Researcher: The target is a thioesterase domain-containing protein, with this sequence: MSEPLSEPGPLNQVAQDLGISRTSWGGGKASYALTVTKSHCNKGGVAFGGIHTVLLDMALGGSLVSTLTKSQWCATTSLTTSFISPAYVDETITAYGEVVKRGRNVAHLKGEIRTESGRVVATATGTWAIWEHKPASMG

The starting antibody Fv, its heavy (HC) and light (LC) chains each numbered sequentially, is: VH: QVQLLQSGAELVRPGSSVKISCKASGYTFTDREFHWVKQRPGQGLEWIGQIDTERGTTHYNGNFRDKATLTADKSSSTAYMHLSSLTSEDSAVYFCARGYNNNFDLRYWGQGTLVTVSA VL: DIQMTQSPASLSVSVGETVTITCRASENLFDVLIWYQQKQGKSPQLLVYAATNLKDGVPSRFSGSGSGTQYSLKINSLQSEDFGSYYCQHYRGLKGTFGAGTKLEIK

Predicted complex (target, then binder):
Amino acid sequence: MSEPLSEPGPLNQVAQDLGISRTSWGGGKASYALTVTKSHCNKGGVAFGGIHTVLLDMALGGSLVSTLTKSQWCATTSLTTSFISPAYVDETITAYGEVVKRGRNVAHLKGEIRTESGRVVATATGTWAIWEHKPASMG
Amino acid sequence: QVQLLQSGAELVRPGSSVKISCKASGYTFTDREFHWVKQRPGQGLEWIGQIDTERGTTHYNGNFRDKATLTADKSSSTAYMHLSSLTSEDSAVYFCARGYNNNFDLRYWGQGTLVTVSA
Amino acid sequence: DIQMTQSPASLSVSVGETVTITCRASENLFDVLIWYQQKQGKSPQLLVYAATNLKDGVPSRFSGSGSGTQYSLKINSLQSEDFGSYYCQHYRGLKGTFGAGTKLEIK
């Protein structure tokens, strides 16, 4: 009748390589944190925009997966990020993701990144596709 | 099965230092951050800090920044906490812990290490 | 730093009663809040994570609720094994802070 919900599992290798930590997961919400180091920064000495995009993709995607059963599969179809303010070395930034609306085959998600002080670093909206089973082509 | 085994009780003099160990088994040591928590007799829990065991990155409670130093040894699957310049206020039980699903949902705790600072 | 106020500091109640323990934060915690139980002489035990998720094996008489700056742990129909101390912890910014604790005495 009801299938078991997905579990968050271990962090993927990209997250481990970047030093990302999962801080919450479940009920259509997820959050992931990172303390900025020099290895995350661009030439201007602030966290590279791609770092924010990784965090947001994980937070938005994680929020959706927390509502899925173990047999369901999803993938990012769009992610739009606005970069609001920089993050500096030694700042801890957290991406918060949330399901806005889950349809049968498409979910709409939102998220934001904040510093420890609460300053907004970035915002995002996105859409994910949902399948009832992992596509065979993904082999 | 996940287990965290801490080093034994310490009796030390004021002004000295101590190093407490926490040996992990039953999982891949670098998959989880380690936390340290202080509890003085009859008092509440006080978070000291955490260490990312893969990278060595640390975060500290500001009250412990000049007191505690956290390290990890991947080859022995052991986390360490060094406490310096000991005073009677440092007499406490110290726990290590790690999360279950998330960094801070501390499911697994060591047995505690009693540190007594006495003249 | 985010200030945490846990109340009450202690509570004396009878088996079968319902209690609520509250943690208030000076800033929004975004649900990064955890509840622990500690029996005397033992290590703390995880009860609730991410504000509302009950750890597997914890009796359903325990529940976590709240959002923003105020969070609660509710214990329905207390049992004799529920006495001990209870702590909330937030961890926004990867720095944890425990509440001061609530000592729950049965009687």

Modeller: All the structures and binding outcomes here come from computation, not measurement.

Researcher: The first round is HC Asn103→Ser, in CDR-H3. What happens?

Modeller: It is expected to hurt, so the starting design remains the template. HC Asn103 hydrogen-bonds to the target's Ser21 and pairs backbone to backbone with Arg22 on the same strand. The shorter serine keeps the pairing but loses Ser21, which probably outweighs new contacts elsewhere with the target's Trp25, Lys29 and Tyr96.

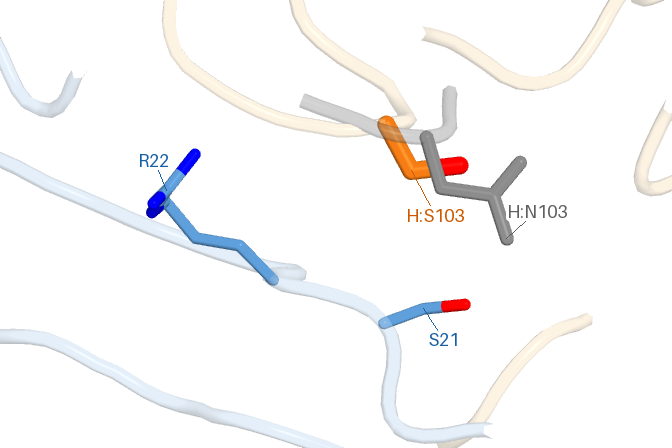
HC Asn103→Ser, with the old side chain gray, the new one orange, and the target's Ser21 and Arg22 blue. Here and below, any dashes link polar atoms that lie close in one sampled model; the text counts only contacts that most of the models share.

Researcher: What about HC Arg107→Tyr, in the same loop?

Modeller: That is expected to help, and it enters the template. Neither side chain holds a steady contact with the target, though LC Arg92 now rests against the target's Glu116. Any benefit is presumably indirect, perhaps through the loop's shape.

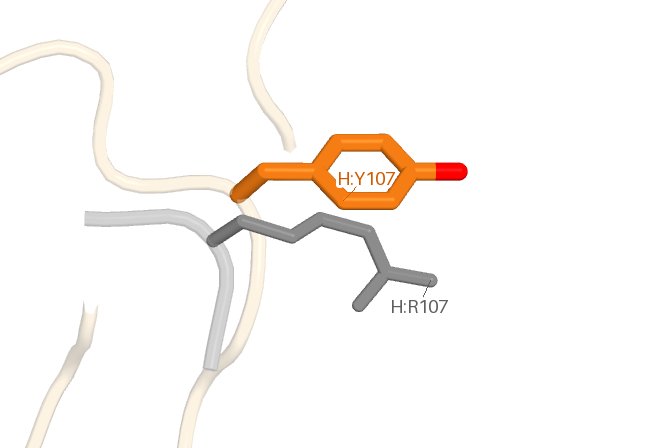
HC Arg107→Tyr, with no target residue near enough to draw.

Researcher: And HC Glu33→Gln, in CDR-H1, with HC Asn103→Asp?

Modeller: The pair is expected to hurt badly. Both original residues hydrogen-bond to the target's Ser21, and the variant cannot be placed on the target with confidence. Changing the charge of both partners may disrupt that site, but neither swap can be singled out.

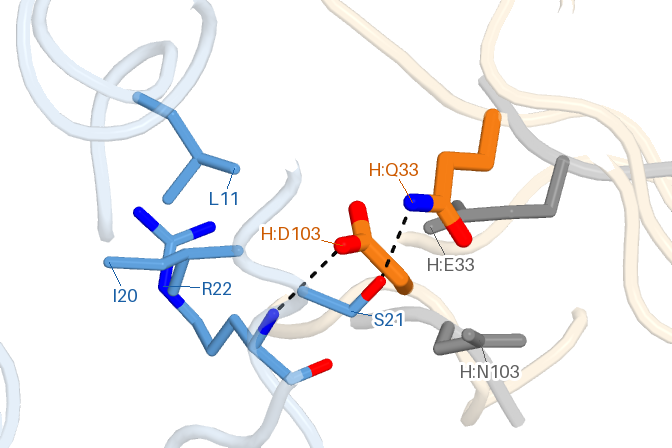
HC Glu33→Gln and HC Asn103→Asp beside the target's Leu11, Ile20, Ser21 and Arg22.

Researcher: How does HC Asn103→Ser fare on the current template?

Modeller: Again it is expected to hurt. The backbone pairing with the target's Arg22 survives and the bond to Ser21 goes. With these neighbours, asparagine's longer reach seems useful.

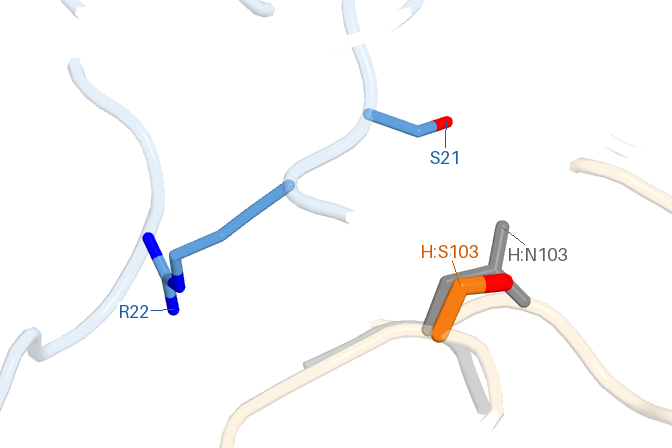
HC Asn103→Ser with the target's Ser21 and Arg22.

Researcher: HC Thr30→Ser, in CDR-H1?

Modeller: Little change is expected, and the template stays. Neither residue engages the target steadily, so the lost methyl group probably has little to do at the interface.

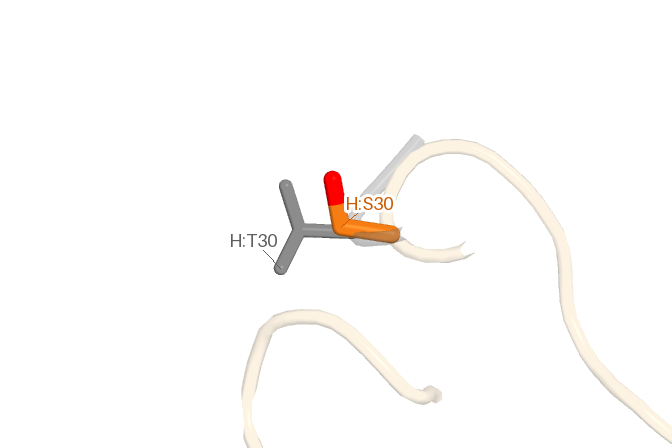
HC Thr30→Ser, with no target residue in drawing range.

Researcher: What of HC Asn102→Gly together with LC Asp31→Gly, in CDR-L1?

Modeller: Together they are expected to hurt. HC Asn102 hydrogen-bonds to the target's Arg22 and lies against Thr23 and Ser24, whereas glycine only grazes that strand. LC Asp31 loses its salt bridge to the target's Lys29. HC Asn101 gains contact with Trp25, apparently too little to compensate. Either glycine could be responsible.

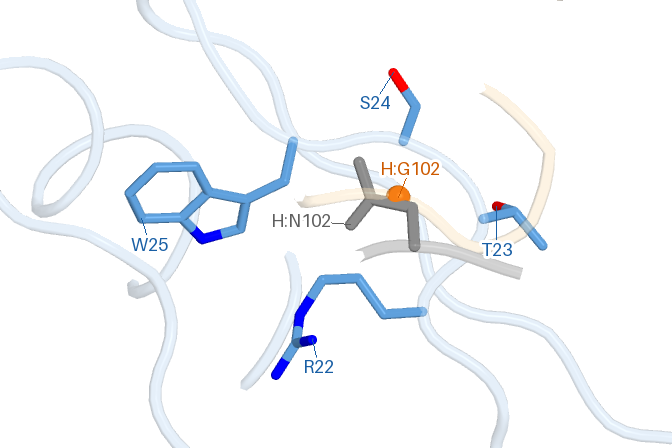
HC Asn102→Gly along the target's Arg22, Thr23, Ser24 and Trp25.

Researcher: Next is LC Phe30→Tyr, also in CDR-L1.

Modeller: This swap is expected to hurt. Both rings lie against the target's Tyr96 and Arg114, and tyrosine adds a hydrogen bond to Arg114. However, LC Arg92 stops resting against Glu116. The hydroxyl may cost more in fit or in shedding water than its bond repays.

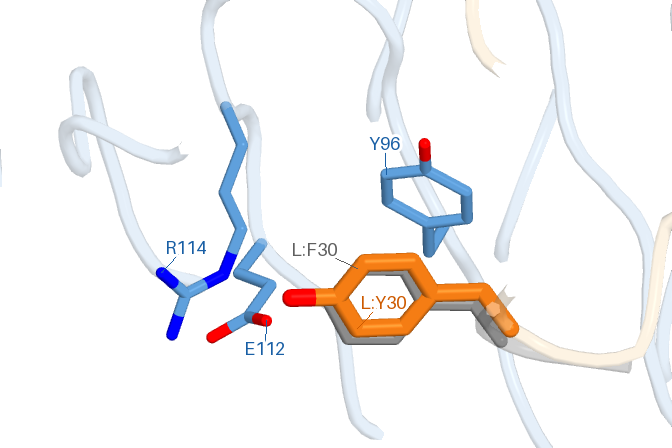
LC Phe30→Tyr near the target's Tyr96, Glu112 and Arg114.

Researcher: And LC Tyr49→Phe, in the framework, with LC Ala50→Gln, in CDR-L2?

Modeller: The combination is expected to hurt. Either ring at LC 49 just brushes the target's Trp25. Glutamine reaches Ser24, where alanine has no steady contact, but LC Arg92 again loses its close fit against Glu116. These contacts don't reveal which swap is costly.

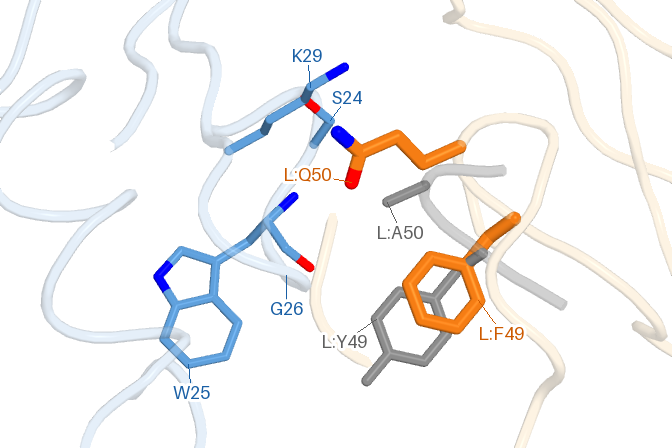
LC Tyr49→Phe and LC Ala50→Gln near the target's Ser24, Trp25, Gly26 and Lys29.

Researcher: What does LC Arg92→Asp do, in CDR-L3?

Modeller: It is expected to hurt severely. The arginine lies against the target's Glu116, in a loop, and hydrogen-bonds to its backbone. With aspartate, no reliable binding arrangement emerges. A short acid cannot donate that bond and may be repelled by the glutamate.

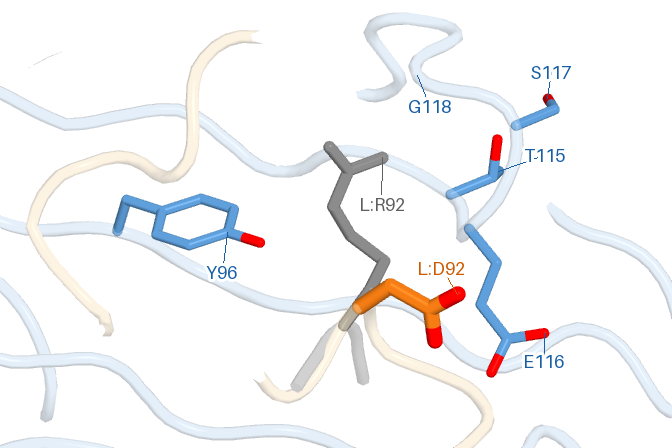
LC Arg92→Asp laid onto the earlier design's pose, near the target's Tyr96 and Thr115 through Gly118.

Researcher: How about HC Phe104→Leu, in CDR-H3, with LC Asn53→Val, in CDR-L2?

Modeller: These are expected to help, and both join the template. Neither old residue has a steady target contact. Now leucine settles against the target's Thr23 and valine against Gly26, while LC Val32 meets Ser24. LC Tyr91 gives up its hydrogen bond to the Thr23 backbone. Aliphatic side chains appear to fit this strand well, though the credit can't be divided.

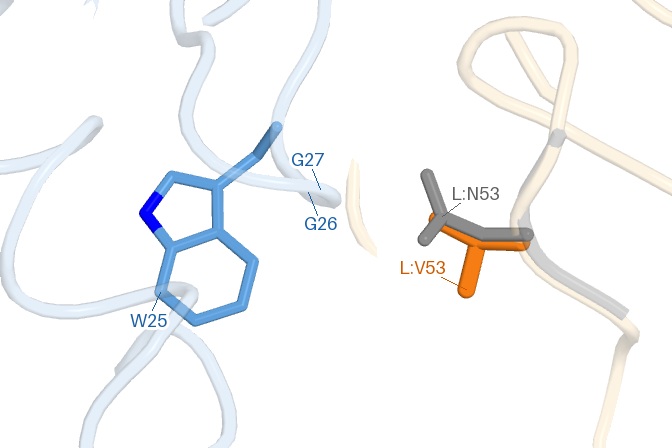
LC Asn53→Val beside the target's Trp25, Gly26 and Gly27.

Researcher: And HC Asn102→Gly combined with HC Asn103→Ser?

Modeller: This pairing is expected to help, and both swaps are carried forward. HC Asn102's hydrogen bond to the target's Arg22 and its contacts with Arg22 through Ser24 give way to backbone pairing between glycine and Arg22. HC Leu104 pairs with that backbone too, and the serine hydrogen-bonds to Arg22. HC Asn101 shifts from leaning on the target's Pro8 to bonding its backbone and touching Gly9.

Researcher: Why does that differ from the earlier rounds with those swaps?

Modeller: The context differs. In the preceding template, HC Asn103 already lacks the Ser21 bond, so serine has less to lose, and this time LC Asp31 is kept. Glycine's flexibility may also let the loop lie differently along the strand.

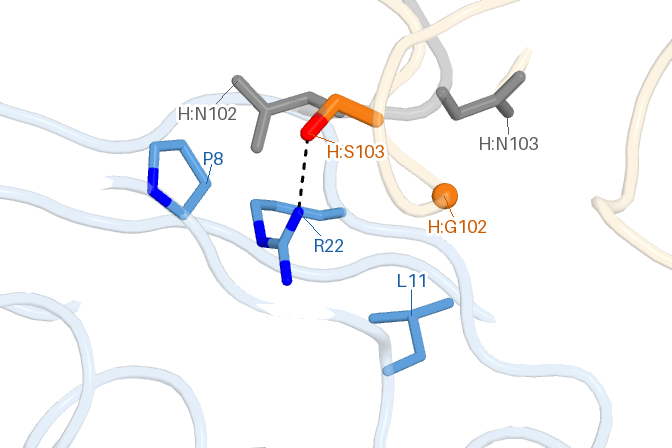
HC Asn102→Gly and HC Asn103→Ser, with the old binder laid onto the new pose, near the target's Pro8, Leu11 and Arg22.

Researcher: HC Glu54→Val, in CDR-H2?

Modeller: It is expected to make no real difference, so it isn't kept. Neither residue contacts the target steadily. Contacts appear elsewhere with the target's Ser6 and Glu7, while HC Arg55 loses Gln16 and HC Leu104 loses Thr23. These shifts may offset each other.

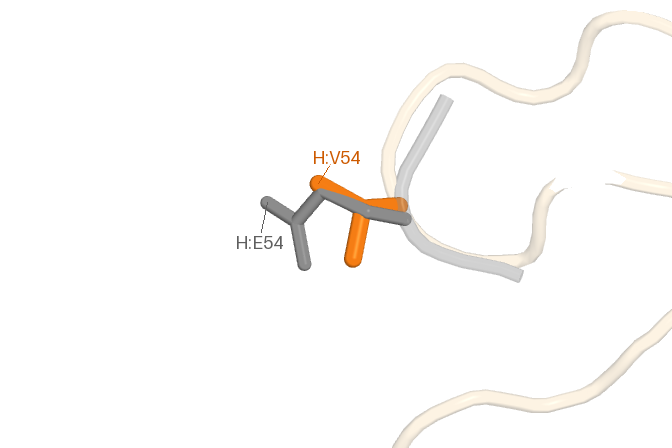
HC Glu54→Val, with no target residue close enough to show.

Researcher: What about HC Asp105→Pro, in CDR-H3?

Modeller: Proline there is expected to hurt a great deal. Neither residue holds the target, and the loss of LC Arg92's fit against Glu116 hardly explains so much. Proline restricts the backbone and lacks an amide hydrogen, so it may distort the loop right beside HC Leu104.

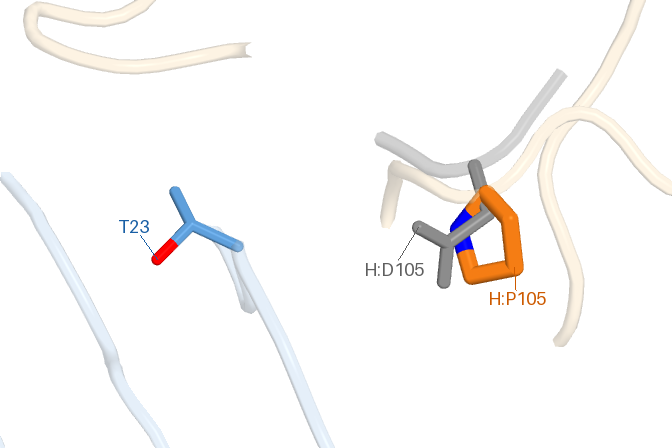
HC Asp105→Pro near the target's Thr23.

Researcher: And HC Arg55→Tyr, in CDR-H2?

Modeller: That is expected to hurt sharply. Yet tyrosine, like arginine, hydrogen-bonds to the backbone of the target's helical Gln16 and Asp17 and lies against Gly19. HC Leu104 loses Thr23, but that also happens in the neutral HC Glu54→Val round, so the contacts don't explain it. Arginine's positive charge may suit the carbonyls at the end of the helix.

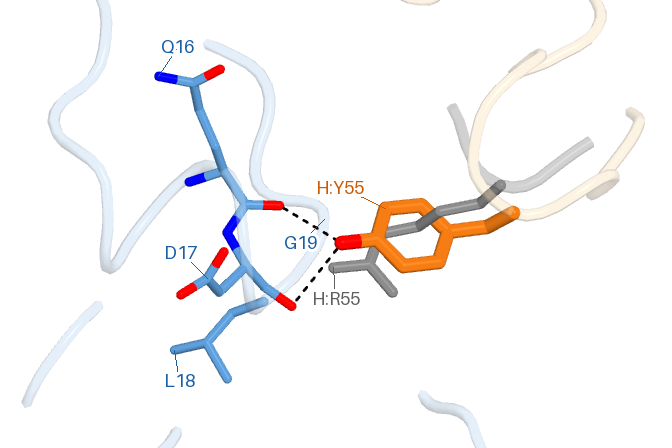
HC Arg55→Tyr against the target's Gln16, Asp17, Leu18 and Gly19.

Researcher: What comes of LC Asp31→Gly with LC Val53→Asn?

Modeller: They are expected to hurt. Glycine forfeits the salt bridge to the target's Lys29 and only skims Ser24. The restored asparagine sits loosely by Trp25 through Gly27, where valine fits against Gly26. HC Arg55 also loses Gln16 and HC Leu104 loses Thr23, while LC Leu94 gains the target's Leu34. Both swaps plausibly contribute.

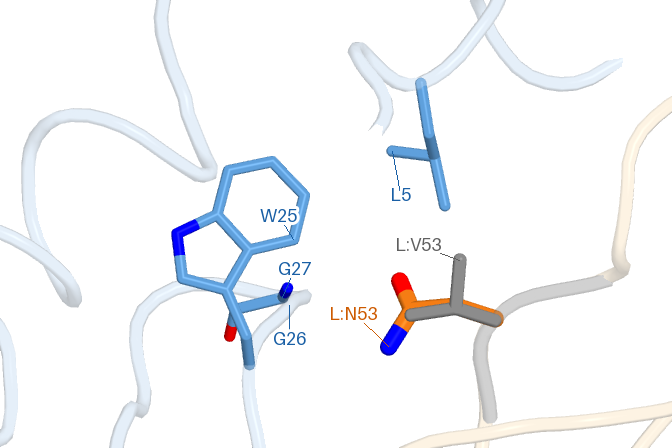
LC Val53→Asn near the target's Leu5, Trp25, Gly26 and Gly27.

Researcher: And LC Asp31→Tyr with LC Val32→Pro?

Modeller: This pair is expected to hurt heavily. Tyrosine trades the Lys29 salt bridge for contact with the target's Thr23, Ser31 and Tyr96. Proline scarcely reaches Ser24, whereas valine rests on both Thr23 and Ser24, and LC Arg92 no longer fits against Glu116. The lost charge, a strained CDR-L1, or both could be responsible.

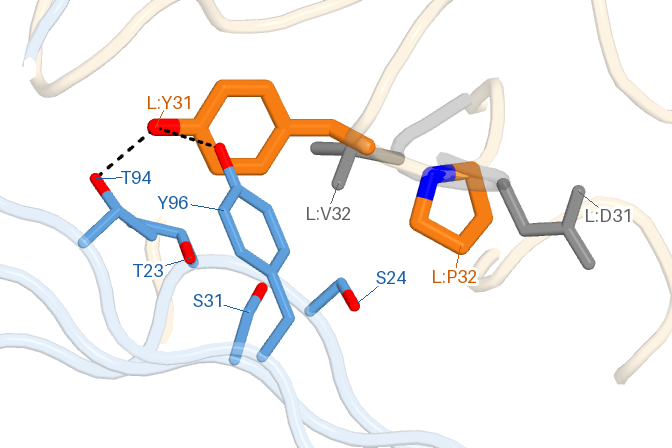
LC Asp31→Tyr and LC Val32→Pro, with the old binder laid onto the new pose, near the target's Thr23, Ser24, Ser31, Thr94 and Tyr96.

Researcher: How about HC Ser103→Asp with LC Lys95→Ile, in CDR-L3?

Modeller: The two are expected to hurt. Aspartate replaces serine's hydrogen bond to the target's Arg22 with a salt bridge, but HC Gly102 loses its backbone pairing there. Lysine and isoleucine both have only glancing contact with Glu116. The pairing may be worth more than the salt bridge, though the LC swap could also matter.

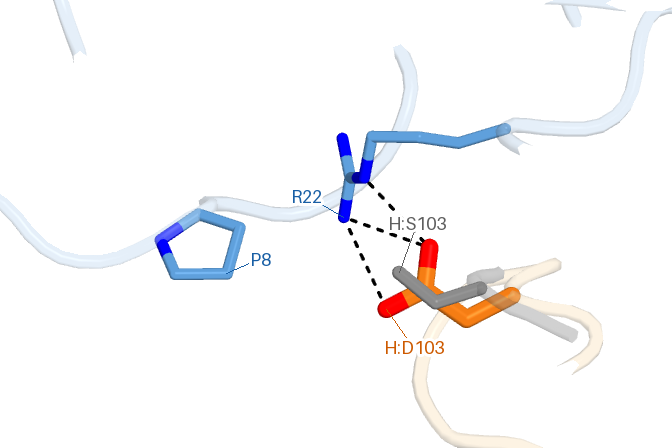
HC Ser103→Asp with the target's Pro8 and Arg22.

Researcher: Which design is best overall?

Modeller: The one carrying HC Asn102→Gly, Asn103→Ser, Phe104→Leu and Arg107→Tyr, plus LC Asn53→Val. It is predicted to bind far better than the start, with a confidently modelled interface. Its sequence is: VH: QVQLLQSGAELVRPGSSVKISCKASGYTFTDREFHWVKQRPGQGLEWIGQIDTERGTTHYNGNFRDKATLTADKSSSTAYMHLSSLTSEDSAVYFCARGYNGSLDLYYWGQGTLVTVSA VL: DIQMTQSPASLSVSVGETVTITCRASENLFDVLIWYQQKQGKSPQLLVYAATVLKDGVPSRFSGSGSGTQYSLKINSLQSEDFGSYYCQHYRGLKGTFGAGTKLEIK

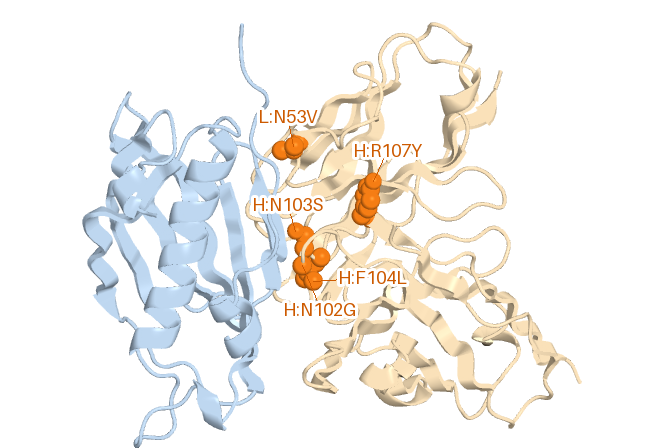
The whole final complex, target pale blue and binder pale orange, with side chains that differ from the start as orange spheres.

Researcher: So what does this target want from a binder?

Modeller: The predictions favor a CDR-H3 that pairs with the target's strand at Arg22, using small HC Gly102 and Ser103 together with Leu104, while HC Asn101 holds the Pro8 loop. Along Thr23 to Gly26 they favor aliphatic side chains: HC Leu104, LC Val32 and LC Val53.

Around that strand, the clearest preferences are arginine at HC 55 for the helix end, arginine at LC 92 for Glu116, and phenylalanine over tyrosine at LC 30 against Tyr96. Keeping HC Glu33 for Ser21 and LC Asp31 for Lys29 also looks favorable, although they change only in paired swaps. HC His59 on Thr35 and LC Leu94 on Ala33 and Thr92 also contribute contacts, but go untested.

The predictions argue against an acid at LC 92 and proline at HC 105 and, less certainly, against aspartate at HC 103 and proline at LC 32. They also argue against adding a hydrogen bond or salt bridge at the expense of the neighbouring fit.